The target is a UPF0033 domain-containing protein from Azospirillum, possibly just one domain of it. Its site for the nanobody (VHH) binder is a mostly helical surface bordered by loops.

Target sequence: MEKRTRTGYSHMSPMGFPLNQCGAGAVPARELDVKGLHCPLPILRTRALLNGMESGEELVVHATDPASVIDFKHFCNTTDNALLSHETRPDEVHHTVFVYRIRRGG

Starting nanobody: EVQLVESGGGVVQPGGSLRLSCAASGFVSSKDILYWYRQAAGIERELIATISDKGDTYYVDSVKGRFTISRDNSENTMYLQMNSLRAEDTGLYYCARLSSYRGWRLYWGQGTLVTVSS

Computed backbone of the complex, before any changes:
């Protein structure tokens, strides 16, 4: 049983998630790869995916266009979706990857 | 509808300056993000500058320090001041506006030609 389906959280499963992971038992963030895409595609693809998500779910977006920072901040400031964090990471292929964590609003 | 009209393009020598304008009409908002793109012959249209509703800016490295994007929300107009122009800056310059009107869409102008040559 890979997915969390019911109560009874401490019994053994193949994944073995202990009960002391309070808060960490939330559904893992979904991932969206928009590396290599240029403005405005990263934010438009992100919006499309968020529309199909439930309120409170989290999305992690990986982008390489530095212009996307303004797009993501603006989108989250003007909608109910919250930009929880954004960071940069080095990358061998793209030199820099921008990583945004967004909580679906609404 | 959203309509964008660029102006200010022309022919200029290397090292010269131009100021592009983009006048917007229709359903526009001070909350829109504004962009300048350019397209050289045979190349895909590429973003060169962005300005947010709060005035935050981004520039691609090839124009940083030479170009300045600005906006005047009272006239629904944005500008691109282009200094120290180079031959590789030649191309069609498009303004664009990311608007919530009709579901978060990017609206384009028709383009204005900038030619940098001796």
């Amino acid at each position: 049983m890979e997915k969390r389906t019911r109560t009874g959280y401490s019994h053994m499963s193949p994944m073995g998630f202990p009960l002391n992971q309070c808060g960490a038992g939330a559904v893992p963030a979904r991932e969206l790869d928009v590396k290599g895409l240029h403005c405005p595609l990263p934010i438009l693809r992100t919006r499309a995916l968020l529309n199909g998500m439930e309120s409170g779910e989290e999305l992690v977006v990986h982008a390489t266009d530095p212009a996307s920072v303004i797009d993501f901040k603006h989108f989250c400031n003007t909608t109910d979706n919250a930009l929880l964090s954004h960071e940069t990471r080095p990358d061998e292929v793209h030199h820099t990857v921008f990583v945004y964590r967004i909580r679906r609003g609404g | 509808e959203v309509q964008l009209v660029e102006s200010g393009g022309g022919v200029v020598q290397p090292g010269g300056s131009l100021r592009l304008s983009c006048a917007a009409s229709g359903f526009v908002s001070s909350k829109d993000i504004l962009y300048w793109y350019r397209q050289a012959a045979g190349i895909e249209r590429e973003l060169i500058a962005t300005i947010s509703d709060k005035g935050d800016t981004y520039y691609v490295d090839s124009v940083k320090g030479r170009f300045t994007i600005s906006r005047d929300n009272s006239e629904n107009t944005m500008y691109l001041q282009m200094n120290s122009l180079r031959a590789e800056d030649t191309g069609l310059y498009y303004c664009a506006r990311l608007s919530s009107y009709r579901g978060w869409r990017l609206y384009w102008g028709q383009g204005t030609l900038v030619t940098v040559s001796s």

Numbering runs sequentially along each chain, without an antibody scheme. Structures and outcomes are computed rather than measured, with each effect taken from a comparison of predicted interfaces. Each mutant is built on and compared with the reference, the best design so far, which is initially the starting nanobody.

## Mutant 1: W104F

What happens when W104F shrinks an aromatic side chain in CDR3?

Result: Computed binding stays about level, and the reference is kept. Phenylalanine lies against target R47, H74 and F75 just as tryptophan does, although binder D53 loses its hydrogen bond to target H74.

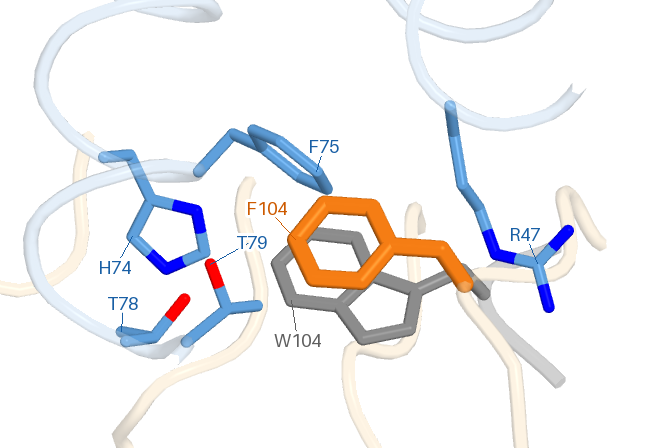
W104F is shown with the old side chain gray, the new one orange, and target R47, H74, F75, T78 and T79 blue. Throughout, dashed lines are the polar contacts of just the one model drawn; only those that persist from model to model count as bonds in the text.

## Mutant 2: K31S

Does it matter if K31S removes a positive charge from CDR1?

Result: The mutant performs about the same in silico and is not carried forward. Both residues make a backbone hydrogen bond to target H74, which may explain why the side chain matters little.

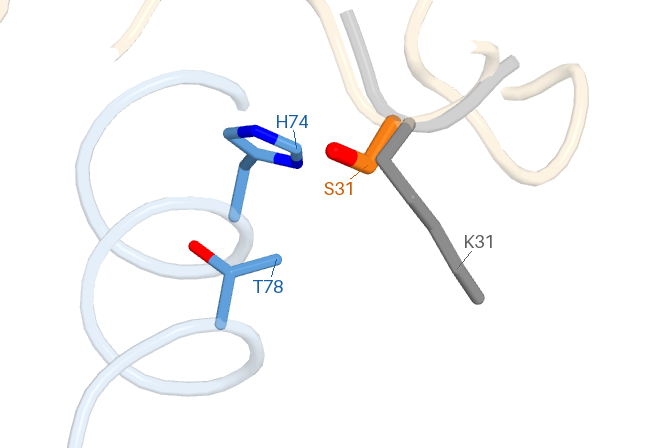
K31S is shown with target H74 and T78.

## Mutant 3: G103E

How does G103E, which puts an acidic side chain into CDR3, fare?

Result: Computed binding goes up, and this becomes the reference. Glycine and glutamate both only graze target R47, while binder Y35 and L47 lose contact with target C39. The contacts do not explain the gain, though longer-range attraction to the arginine is plausible.

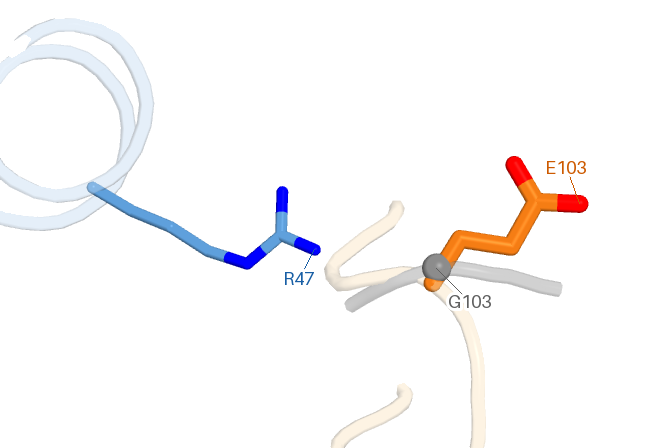
G103E is shown with target R47.

## Mutant 4: L106F

What follows when L106F trades a CDR3 leucine for an aromatic ring?

Result: The substitution is computed to be unfavorable. Either residue rests against target P40, and binder Y35 regains contact with target C39. No lost contact accounts for the decline, but the rigid ring may fit less well.

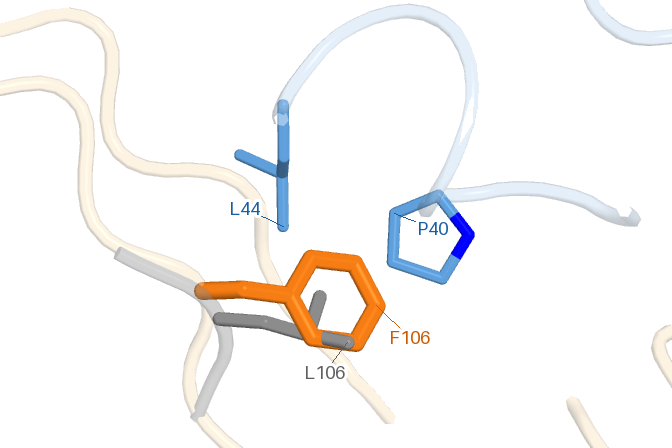
L106F is shown with target P40 and L44.

## Mutant 5: D56I

What does D56I do by making an acidic CDR2 position hydrophobic?

Result: Computed binding goes down sharply. Both residues merely brush target I70, and binder W104 loses contact with target T79. These small differences leave the size of the drop unexplained.

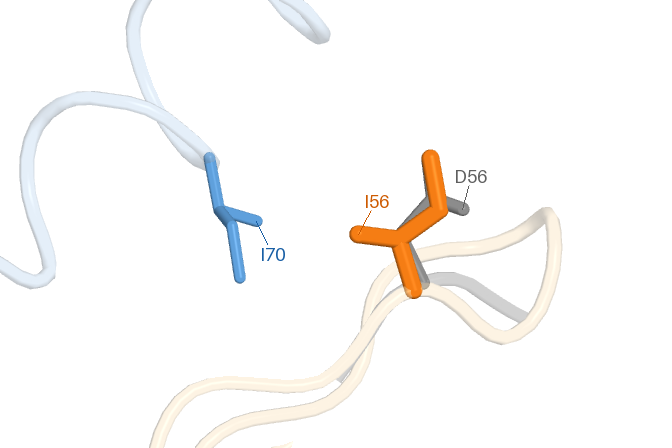
D56I is shown with target I70.

## Mutant 6: Y58K+W104D

How does Y58K+W104D, which swaps aromatics in CDR2 and CDR3 for charged residues, compare?

Result: It is far less likely to bind, by the model. In the reference, binder Y58 lies against target P66 and A67, and binder W104 against target R47, H74, F75 and T79. The mutant cannot be placed reliably, so its contacts are unknown, and this pair alone cannot show which substitution is responsible.

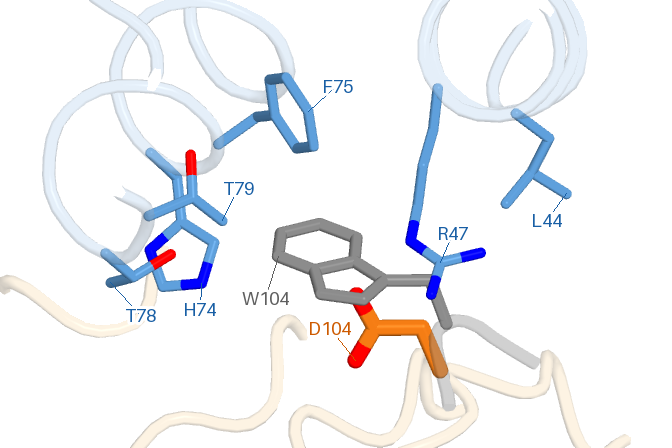
W104D is shown with the mutant laid onto the earlier design's pose, near target R47, H74, F75 and T79.

## Mutant 7: D53T

What comes of D53T, which places a neutral, branched residue in CDR2?

Result: The mutant underperforms in silico. Aspartate sits against target H74 and hydrogen bonds to it, whereas threonine hardly reaches it, a possible cause of the decline. Binder Y35 also loses packing against target D71, although it and binder L47 regain target C39.

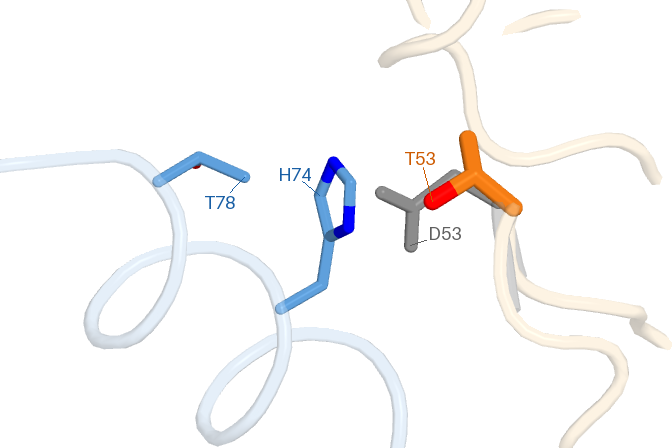
D53T is shown with target H74 and T78.

## Mutant 8: W104D

What does the CDR3 substitution W104D do on its own?

Result: Computed binding goes up greatly, and the reference now carries G103E+W104D. Tryptophan's broad contact with target R47, H74, F75 and T79 gives way to a salt bridge with R47, suggesting that charge pairing is worth more here than bulk. Binder Y35 and L47 regain target C39 and binder S52 meets target I70, while binder D53 loses its hydrogen bond to target H74. By comparison, Y58K appears responsible for the drop in mutant 6, at least alongside W104D.

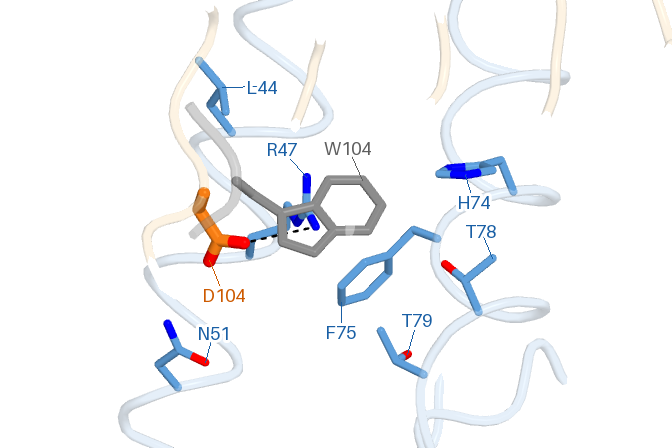
W104D is shown with target residues including R47, N51, H74 and F75.

## Mutant 9: E103G

With aspartate next door, what happens when E103G restores the CDR3 glycine?

Result: The reversal is computed to be strongly unfavorable. Glutamate has no persistent target contact, whereas glycine makes a backbone hydrogen bond to target R47. Binder S99 loses its own backbone bond to that arginine, and binder D56 gains contact with target I70. Glutamate may therefore act indirectly, through charge or loop shape.

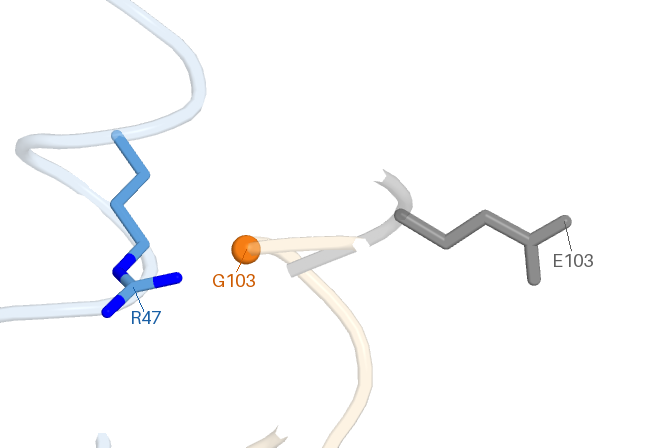
E103G is shown near target R47, with the old binder laid onto the new pose.

## Mutant 10: I33V

What is the effect of trimming one carbon from a CDR1 side chain with I33V?

Result: The mutant underperforms by a wide margin in silico. Isoleucine spans target I70 and H74, but valine reaches only H74. Binder S52 also loses target I70, and binder S99 its backbone bond to target R47, so the extra carbon may help seat the wider interface.

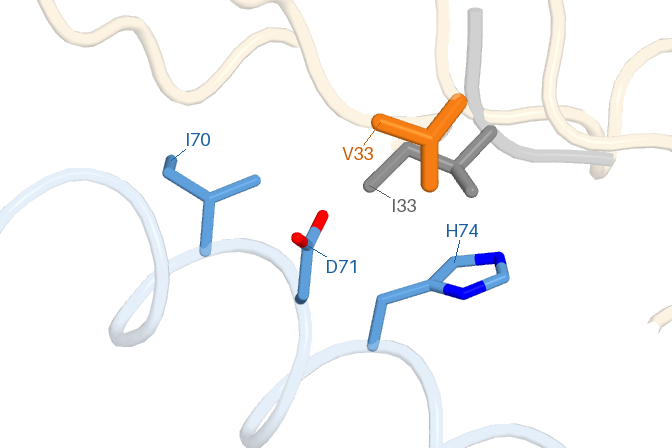
I33V is shown with target I70, D71 and H74.

## Mutant 11: L98E

How does the design respond when L98E adds another acid to CDR3?

Result: Computed binding goes down. Leucine lies along target R47, whereas glutamate ends up near target D71, where like charges probably repel. The nanobody shifts toward target P66 and A67, losing the hydrogen bond from binder Y37 to the target C39 backbone, along with contacts from binder L47 and S52.

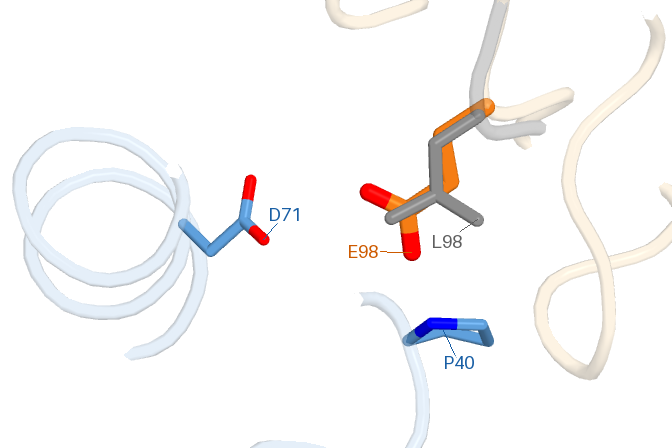
L98E is shown near target P40 and D71, with the old binder laid onto the new pose.

## Mutant 12: D104Y

What if D104Y returns an aromatic ring to this CDR3 position?

Result: By the model, binding becomes much less likely. Tyrosine touches target I43, R47 and F75 but cannot form the salt bridge, and binder S52, L98 and S99 all lose contacts. This again suggests that the position is better served by negative charge than by a ring.

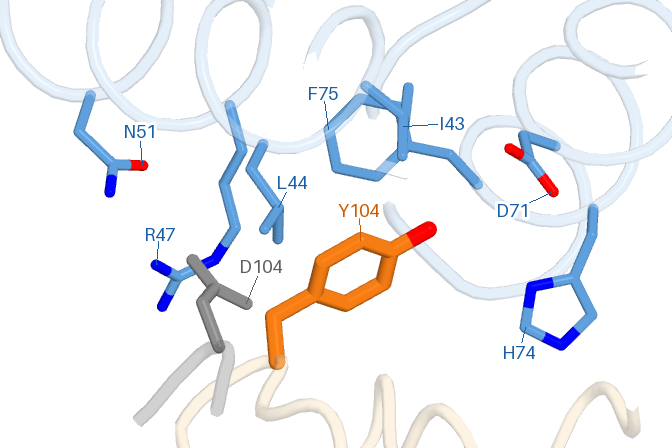
D104Y is shown with target residues including I43, R47, N51 and F75.

## Mutant 13: D53Y+S99Q

How does D53Y+S99Q, which enlarges side chains in CDR2 and CDR3, perform?

Result: It outperforms the reference in silico, and both substitutions are carried forward. Where aspartate touches only target H74, tyrosine covers H74, N77 and T78 and adds a backbone hydrogen bond to H74. Glutamine keeps serine's backbone bond to target R47. Binder S52 gains contact with target H74, binder L98 with target L44, and binder S100 forms a backbone bond to target R47. Tyrosine's reach may contribute, but the pair does not separate the two effects.

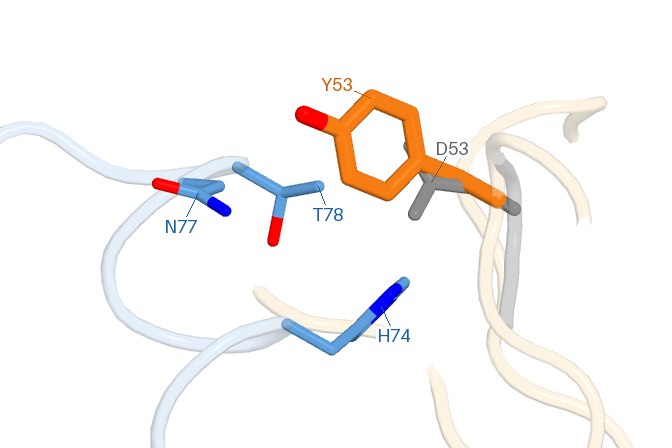
D53Y is shown with target H74, N77 and T78.

## Mutant 14: S52G+R105S

What happens when S52G+R105S cuts back side chains in CDR2 and CDR3?

Result: Computed binding goes down steeply. Binder S52 fits against target I70 and H74, which glycine only skims. Binder R105 grazes target L44, while its replacement has no lasting contact. Binder Y101 gains contacts, but binder Y35 and L47 lose target C39, and binder Q99 loses its bond to target R47. Neither substitution can be blamed alone.

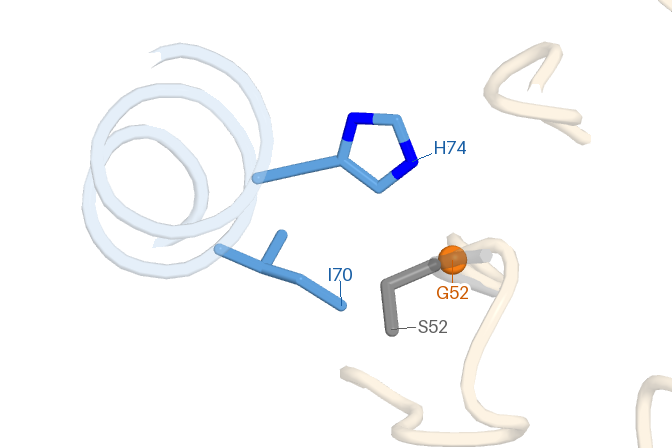
S52G is shown with target I70 and H74.

## Mutant 15: Y58H

Does a smaller CDR2 ring, introduced by Y58H, change anything?

Result: The substitution is computed to be roughly neutral, so the reference stands. Histidine keeps tyrosine's contacts with target P66, A67 and I70. Given the outcome with lysine, a flat ring may be what suits this patch.

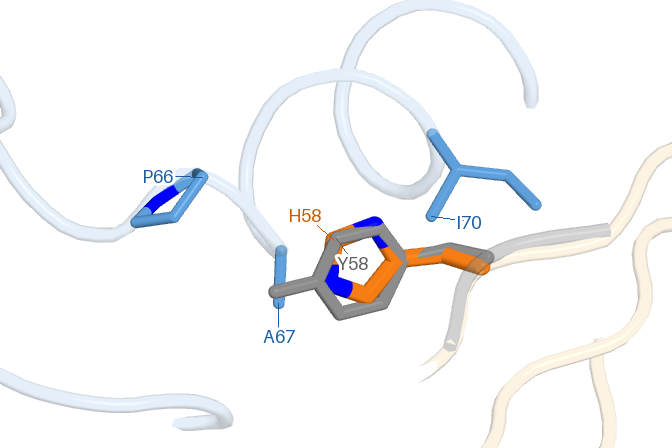
Y58H is shown with target P66, A67 and I70.

## Mutant 16: Y53D

What follows when Y53D restores the CDR2 aspartate while binder Q99 stays?

Result: The mutant is less likely to bind, by the model. Aspartate still touches target H74 but gives up the backbone bond and the reach to target N77 and T78. Binder S52, L98 and S100 also lose contacts. This isolates a benefit from tyrosine, while any contribution from S99Q remains uncertain.

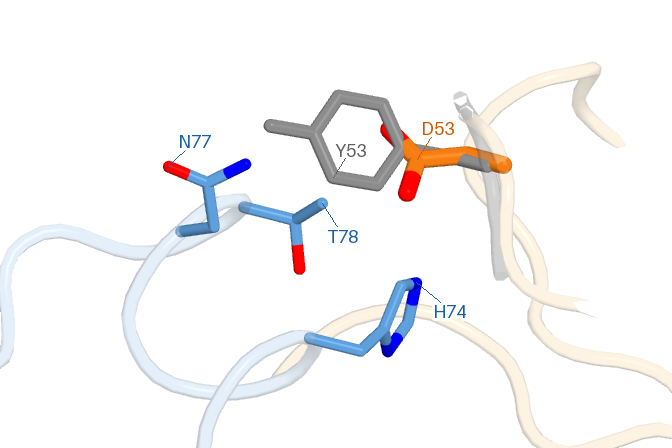
Y53D is shown with target H74, N77 and T78.

## The overall best design

Mutant 13 ranks highest. It carries D53Y+S99Q+G103E+W104D and far outperforms the starting nanobody in silico.

Its sequence: EVQLVESGGGVVQPGGSLRLSCAASGFVSSKDILYWYRQAAGIERELIATISYKGDTYYVDSVKGRFTISRDNSENTMYLQMNSLRAEDTGLYYCARLQSYREDRLYWGQGTLVTVSS

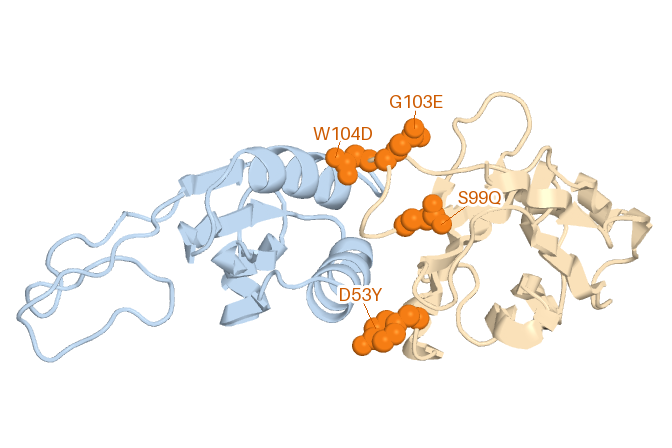
The whole final complex is shown with the target pale blue, the binder pale orange, and side chains that differ from the start as orange spheres.

## What this target wants

The predictions favor an acidic stretch of CDR3 near target R47. Binder D104 forms the salt bridge and hydrogen bonds to target N51, while glutamate is preferred to glycine at binder position 103 even without a steady contact.

Around target I70 and H74, they favor close packing from isoleucine at binder position 33 and tyrosine at 53, possibly helped by serine at 52. A tyrosine or histidine ring suits position 58, and leucines suit 98 and 106. Binder Y35, Y37 and L47 meet target C39 in the model, though they are never varied.

The predictions disfavor an acid at binder position 98, near target D71, and an aromatic in place of D104. They also argue against valine at 33, threonine at 53, isoleucine at 56, lysine at 58, phenylalanine at 106 and the pair S52G+R105S.